# Building a Helical Binder for a DUF3717 Domain, Step by Step

The target here is a DUF3717 domain-containing protein from Burkholderiaceae; DUF stands for "domain of unknown function". The binder is an 87-residue helical miniprotein. Both the structures and the verdicts on binding are computer predictions, and no experiment stands behind them.

Target sequence: MAKILSREQVEMAINRCRDANPPMNGMLSAPLSAMAKVLGLMLWSRVPEIDIEQFGREVVDLYSLWGRD

Starting binder sequence: SEEDIDEIIEAAEEDGDEELAEAARKLKEIIEEAGEIEDDEEIREKIAELLEIAQEWEDKGPESENRSNLVQAAEAAALELIARLSQ

In silico complex, binder last:
């Protein structure tokens, strides 16, 4: 239900994904780029939390995978 | 890398795409400024600037390889800064 993540949870998930799928020759994987856009919106909008469901099922699945405790 | 950004600037100038060249120079400036920052919130401000550049240029569409390279460079720089944040 609650797909509301804090900024720190978003950052952690991005770093976990990057560690597992590092950019190759300066090119980001599509999952990593999609996850980074969530953080970009949060930082630009200056919000402490965000509902990731607005970004679609693929983004929700990525944060479920990389954001686990 | 900064060397990749220099290549983008040179290519944009050679093509006469001054808007792209200016964006790449700003990207390089942000990275240089970030290199002297230790405070996490200040680093997040630079991350926001980098991702905004990436989003802005991605929204314009991939008109050329140089523009696609800028988006990639901006996102890659942001990821390096995100990795610097305290866990």
């Amino acid at each position: 239900m609650a797909k509301i993540l804090s900024r720190e949870q978003v950052e952690m998930a991005i770093n976990r994904c990057r560690d597992a799928n590092p950019p190759m020759n300066g090119m980001l994987s599509a999952p990593l780029s999609a996850m980074a856009k969530v953080l970009g919106l949060m930082l630009w909008s200056r919000v402490p939390e965000i509902d990731i469901e607005q970004f679609g099922r693929e983004v929700v699945d990525l944060y479920s995978l990389w954001g686990r405790d | 890398s900064e060397e990749d950004i220099d290549e983008i600037i040179e290519a944009a100038e050679e093509d006469g795409d001054e808007e792209l060249a200016e964006a790449a120079r700003k990207l390089k400036e942000i990275i240089e400024e970030a290199g002297e920052i230790e405070d996490d919130e200040e680093i997040r401000e630079k991350i926001a600037e980098l991702l905004e550049i990436a989003q802005e240029w991605e929204d314009k569409g991939p008109e050329s390889e140089n523009r696609s390279n800028l988006v990639q460079a901006a996102e890659a720089a942001a990821l390096e800064l995100i990795a610097r944040l305290s866990q």

In the starting model, the binder lay on the target with its third and fourth helices and the loop that ends the chain. On helix 3, the binder's E41 and R44 formed salt bridges with the target's R7 and E11. I47 and A48 packed against the target's L43, L51 sat on G40, E52 lay against W44, and E58 paired with K37. On helix 4, E75 packed on L28 and hydrogen-bonded to S33, L79 covered L28 and L32, and I82 packed on I14 and L39. L85, in the final loop, rested against E11.

Each step below changed one or two binder residues and was compared with the baseline, the best design so far.

## 1. R44Q/E75F

Our calculations indicated that R44Q/E75F strongly disfavored complex formation with the target, so the baseline stayed as it was. In the baseline, R44 on helix 3 paired with the target's E11 and packed on L43, despite having the like-charged R7 close by. E75 on helix 4 packed on L28 and hydrogen-bonded to S33. The model of the double mutant was too uncertain to show what replaced those contacts. Glutamine is neutral and cannot form a salt bridge with E11, which may be part of the problem, but the two mutations were not separated.

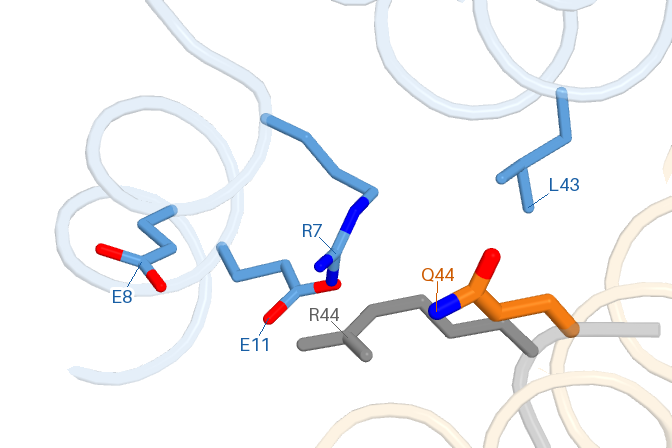
R44Q beside the target's R7, E8, E11 and L43, with the old side chain in gray, the new one in orange and the target's residues in blue. Dashes in these pictures mark polar contacts in a single prediction; the discussion ignores those that don't recur across predictions.

## 2. A76N

Here is the call for A76N: predicted binding is up, and the mutation was carried into the baseline. Position 76 is on helix 4, facing the loop of the target that holds G26 and L28. The original alanine made only marginal contact with those two residues, while N76 packed against L28. The likely reason is size: asparagine is larger than alanine and gives this part of the helix more surface to lay against the loop.

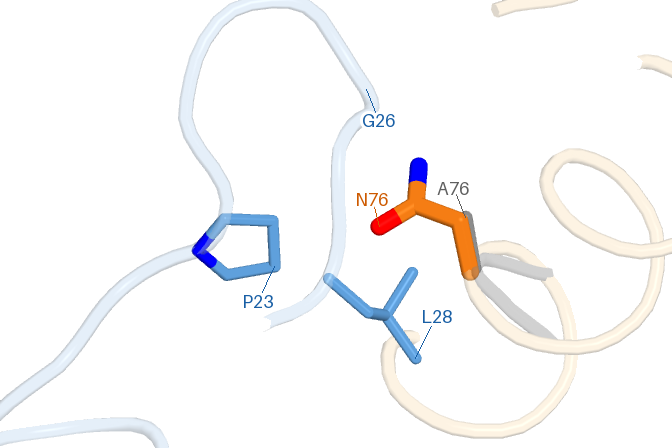
A76N beside the target's P23, G26 and L28.

## 3. R44K

With R44K, this binder was predicted to grip the target much worse, and the baseline did not change. This was a single mutation at the helix 3 position that pairs with E11 and packs on L43. No reliable arrangement emerged for K44, so its contacts cannot be read. Lysine keeps the positive charge, which suggests that charge alone is not enough here. Arginine's larger, flatter head group may suit a spot that asks for both a charge pair and packing.

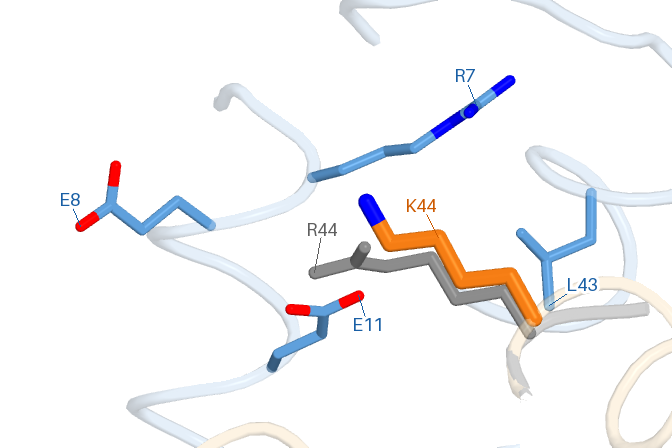
R44K beside the target's R7, E8, E11 and L43.

## 4. A48M

Our calculations indicated that A48M was neutral toward complex formation with the target, so it was not carried forward. A48 sits in the middle of helix 3, where it packed on the target's L43 while its backbone hydrogen-bonded to W44. M48 kept both contacts and added packing on W44. Methionine is apolar, like alanine, which probably explains why the site tolerated it, but the extra contact brought no predicted gain.

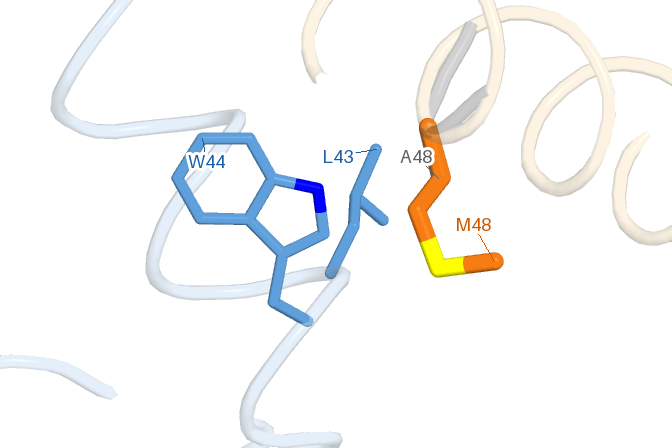
A48M beside the target's L43 and W44.

## 5. L51F/Q72K

Here is the call for L51F/Q72K: predicted binding is far down, and the baseline was kept. L51, on helix 3, packed on the target's G40. F51 still did, and reached A36 as well. On helix 4, Q72 had hydrogen-bonded through its side chain to the backbone of L28, and K72 held no lasting contact in this model. Elsewhere, A83 gained packing on R18, but the hydrogen bonds from A48 to W44, E75 to S33 and I82 to N15 disappeared. The bulkier phenylalanine ring may have disturbed the surrounding fit, though the pair leaves the blame unassigned.

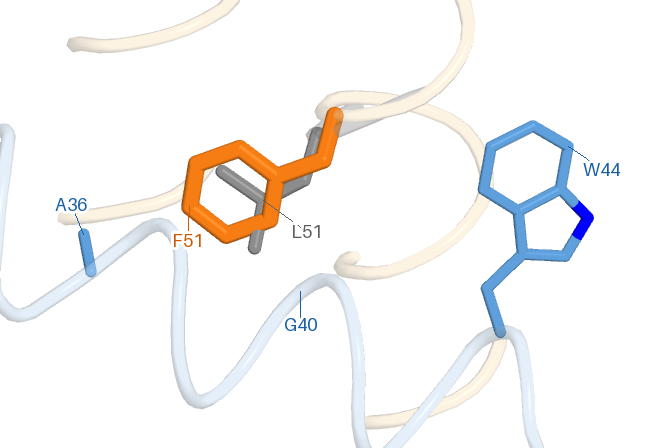
L51F beside the target's A36, G40 and W44.

## 6. R44M/E58Q

With R44M/E58Q, this binder was predicted to grip the target much worse, and the baseline stood. Both residues are on helix 3, and both had formed salt bridges: R44 with the target's E11, and E58 with K37. The model gave no dependable placement for either replacement. Methionine and glutamine are both uncharged, so neither salt bridge could survive, which plausibly hurt. How much each mutation contributed is unknown.

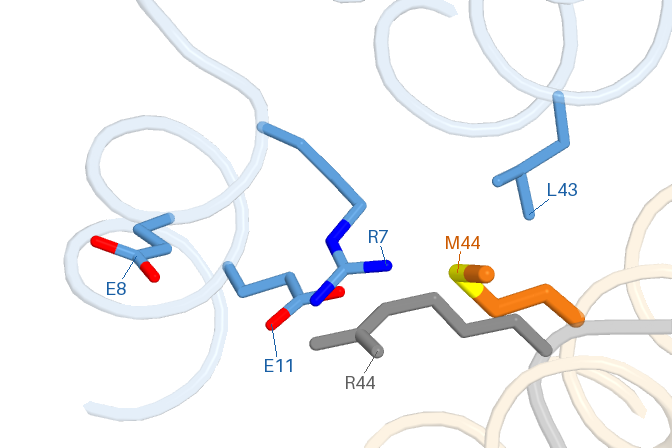
R44M beside the target's R7, E8, E11 and L43.

## 7. L85N

Our calculations indicated that L85N strongly disfavored complex formation with the target, and the baseline was unchanged. L85 lies in the loop after helix 4, where it packed against the target's E11. N85 made no lasting contact, and R44, over on helix 3, lost its packing on L43. Asparagine is smaller and more polar than leucine, so it probably offers less to pack with at this edge of the interface.

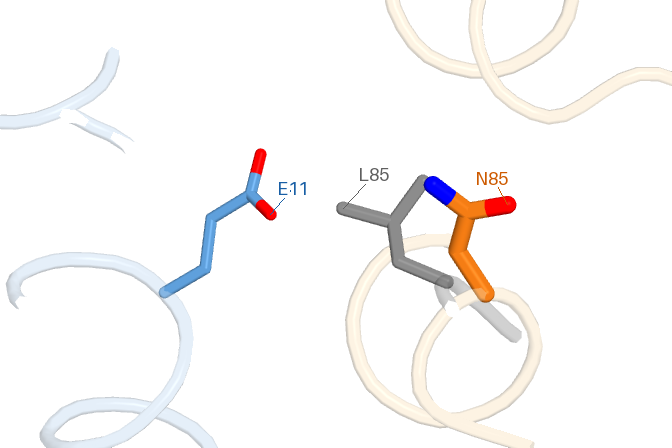
L85N beside the target's E11.

## 8. R44E/E52R

Here is the call for R44E/E52R: predicted binding is far down, and neither mutation was kept. On helix 3, E44 formed a salt bridge with the target's R7 but now sat near E11, which carries the same negative charge. R52 packed on W44, just as E52 had. S86 gained a hydrogen bond to N15, while E41 lost its salt bridge with R7, A48 its backbone hydrogen bond to W44, and I82 its packing on I14. The reversed charge facing E11 is a likely cost, though E52R came along with it.

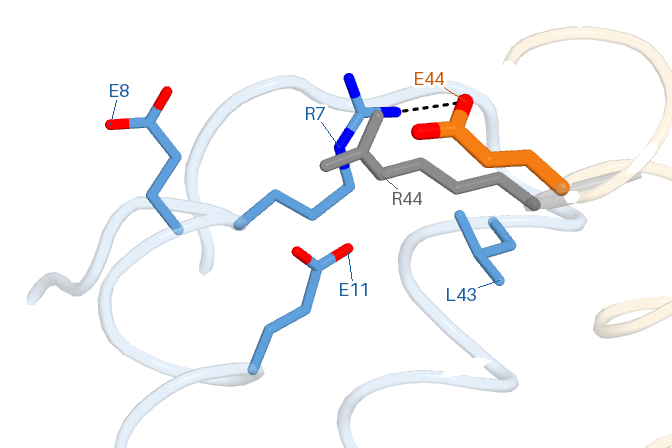
R44E beside the target's R7, E8, E11 and L43.

## 9. Q72E/L85I

With Q72E/L85I, this binder was predicted to grip the target worse, and the baseline remained. On helix 4, E72 gave up the hydrogen bond to the backbone of the target's L28 and packed on M27 instead. In the final loop, I85 packed on E11 as L85 had, and the neighboring S86 gained a hydrogen bond to N15. These contacts do not clearly explain the decline, nor do they show which mutation was responsible.

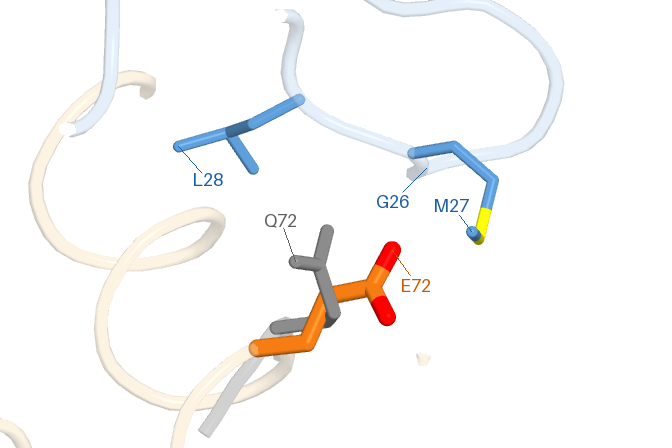
Q72E beside the target's G26, M27 and L28.

## 10. A48D

Our calculations indicated that A48D strongly disfavored complex formation with the target, so A48 stayed in the baseline. This is the helix 3 position that packed on L43 and hydrogen-bonded to W44 through its backbone. With aspartate there, the model could not place the side chain convincingly. A negative charge is poorly matched to a greasy neighbor like L43, which would fit with apolar methionine having been tolerated at the same position.

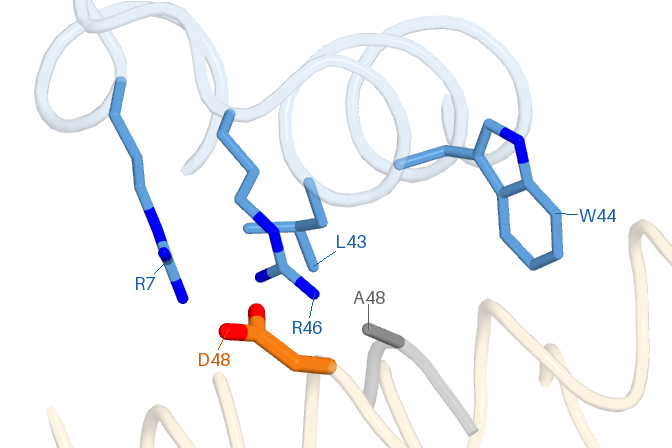
A48D beside the target's R7, L43, W44 and R46.

## 11. E41I/L79G

Here is the call for E41I/L79G: predicted binding is far down, and the baseline was retained. E41 begins the helix 3 contact surface with a salt bridge to the target's R7, and I41 made no lasting contact. L79, on helix 4, had packed on R18, L28 and L32, while G79 only grazed R18. Nearby, Q72 lost its hydrogen bond to L28's backbone and N76 its packing on L28. Glycine has no side chain to fill leucine's place, and isoleucine has no charge to offer R7. Either loss could have mattered.

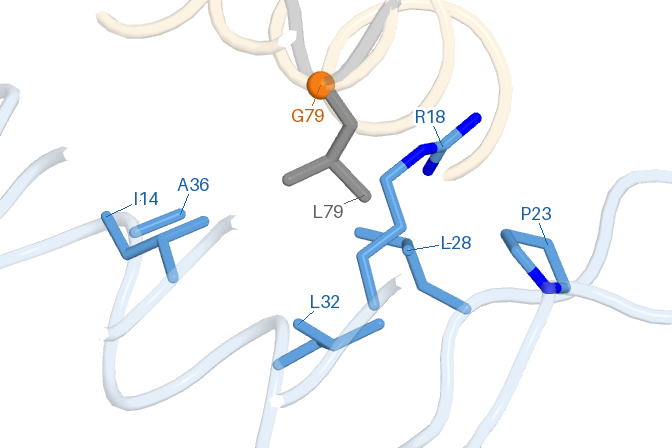
L79G beside the target's I14, R18, P23, L28, L32 and A36.

## 12. L85F

With L85F, this binder was predicted to grip the target much worse, and the baseline kept its leucine. F85 still packed on the target's E11 from the final loop, and S86 gained packing on N15. Nothing in these contacts accounts for so large a drop. It may be that the bulkier aromatic ring fits less comfortably, but the model does not show this directly.

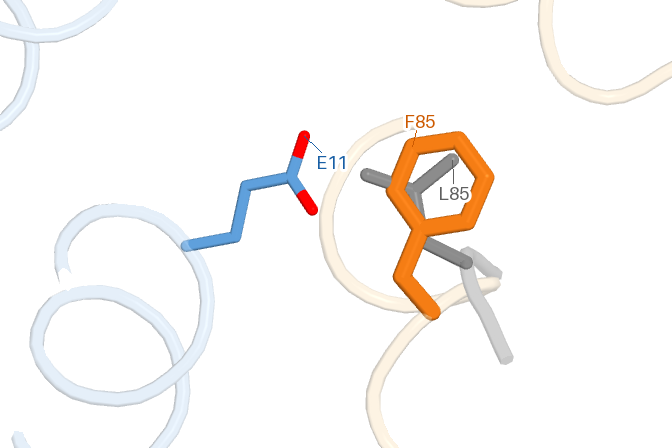
L85F beside the target's E11.

## 13. R44I/E75L

Our calculations indicated that R44I/E75L strongly disfavored complex formation with the target, leaving the baseline in place. The pair replaced the helix 3 arginine that bridged to E11 and the helix 4 glutamate that hydrogen-bonded to S33. Neither new side chain could be placed with any certainty. Isoleucine and leucine are apolar and can form neither of those polar contacts, a plausible reason for the fall. R44K had already shown a large predicted loss from changing position 44 alone, but the share due to E75L remains open.

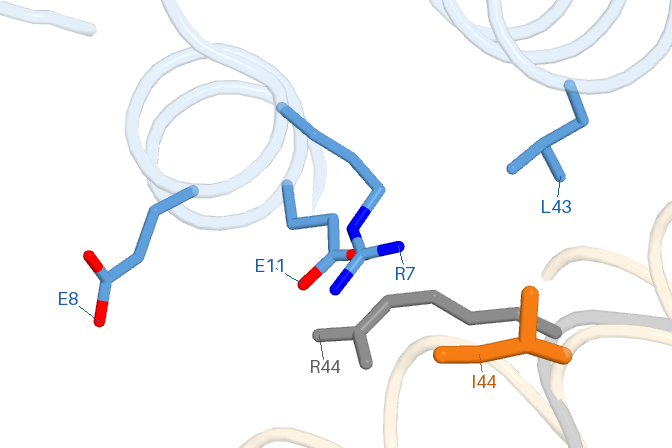
R44I beside the target's R7, E8, E11 and L43.

## 14. L51I/L79A

Here is the call for L51I/L79A: predicted binding is far down, and the baseline held. I51 on helix 3 packed on G40 and also on W44, but A79 on helix 4 only brushed L28 and A36. The whole binder shifted on the target. I82 moved onto A36, and A83 packed on L28 and formed a backbone hydrogen bond to R18. E41 lost its salt bridge with R7, R44 its packing on R7, and A48 its hydrogen bond to W44. Alanine is much smaller than leucine, so lost packing at 79 may have loosened the original arrangement, though L51I could have contributed.

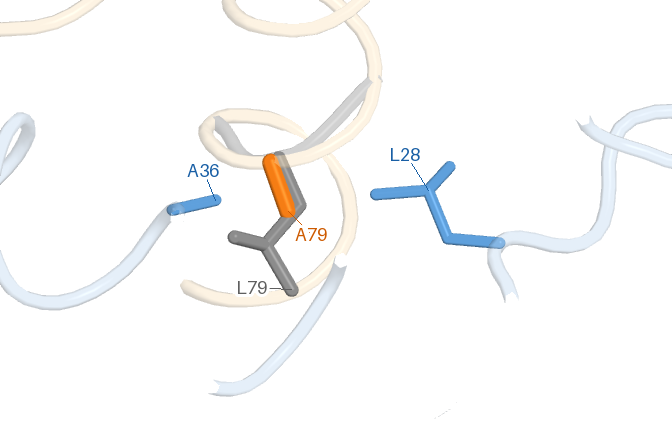
L79A beside the target's L28 and A36, with the old binder laid onto the new pose.

## 15. Q72K/S86N

With Q72K/S86N, this binder was predicted to grip the target better, and both mutations joined the baseline. On helix 4, K72 exchanged the hydrogen bond to L28's backbone for packing on M27. In the final loop, S86 had made no lasting contact, whereas N86 hydrogen-bonded to the target's E11. Asparagine's polar side chain suits an acidic partner, so that new bond may have helped. The two mutations arrived together, however, and the credit cannot be divided.

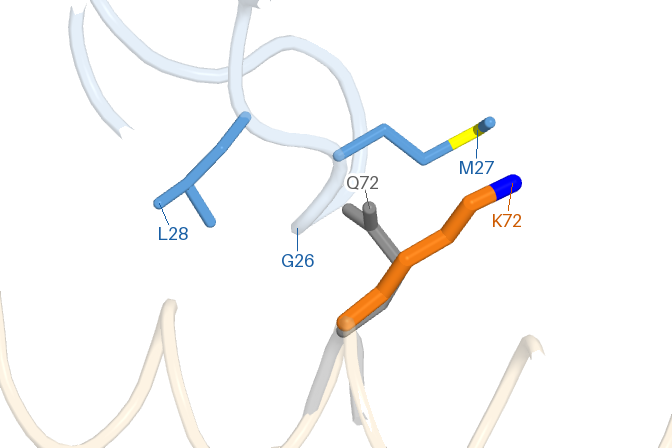
Q72K beside the target's G26, M27 and L28.

## 16. L85R

Our calculations indicated that L85R strongly disfavored complex formation with the target, and the baseline stayed put. R85 formed a salt bridge with E11, where L85 had only packed. L51 gained packing on L39, E75 on S33 and L79 on I14. In exchange, L79 lost R18, and I82 lost both its packing on I14 and its backbone hydrogen bond to N15. The opposite charges match well on paper, but the new pair apparently did not make up for the disturbance along helix 4.

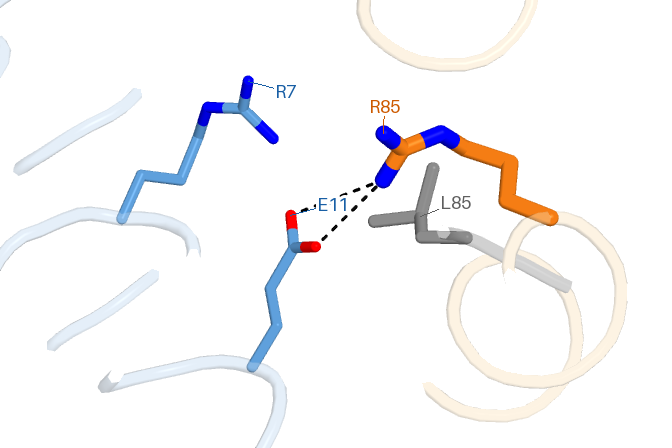
L85R beside the target's R7 and E11.

## The final design

The best design overall was the one from step 15, which carries A76N, Q72K and S86N. It was predicted to bind far better than the starting design, with a confidently modelled interface.

Final binder sequence: SEEDIDEIIEAAEEDGDEELAEAARKLKEIIEEAGEIEDDEEIREKIAELLEIAQEWEDKGPESENRSNLVKAAENAALELIARLNQ

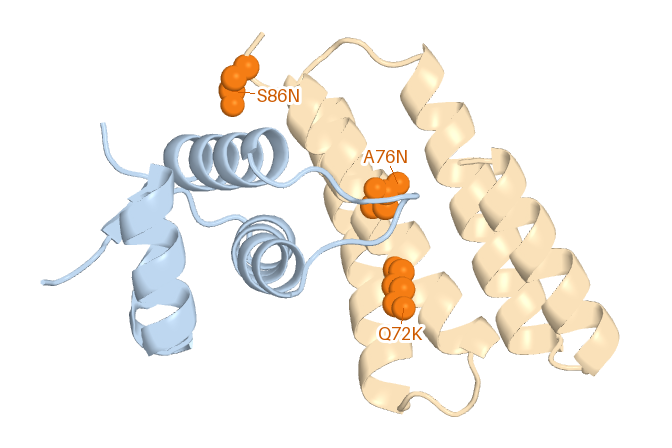
The whole final complex, with the target in pale blue, the binder in pale orange and the side chains that differ from the start as orange spheres.

## What this target wants from a binder

The predictions favor two neighboring helices with different jobs. On helix 3, position 44 calls for arginine: every replacement fell far behind, and lysine did so on its own, so a positive charge by itself does not seem to suffice opposite E11 and L43. E41 and E58 are modelled in salt bridges with the target's R7 and K37. Acidic side chains look sensible there, though both positions were only changed alongside others. Position 48 favors something small or apolar against L43, and aspartate is best avoided.

On helix 4, leucine at 79 appears to be an anchor over R18, L28 and L32. Trimming it to glycine or alanine accompanied large predicted losses, always with a second mutation present. Asparagine at 76 is the clearest single gain, adding contact with L28. Lysine at 72 and asparagine at 86 are favored as a pair, with their separate effects unknown.

In the final loop, leucine at 85 is the safest choice. Asparagine, phenylalanine and arginine each fared far worse alone, and isoleucine did worse in company. That arginine failed in the predictions despite its salt bridge with E11 offers a broader lesson: one attractive new contact can count for less than the fit of the whole interface.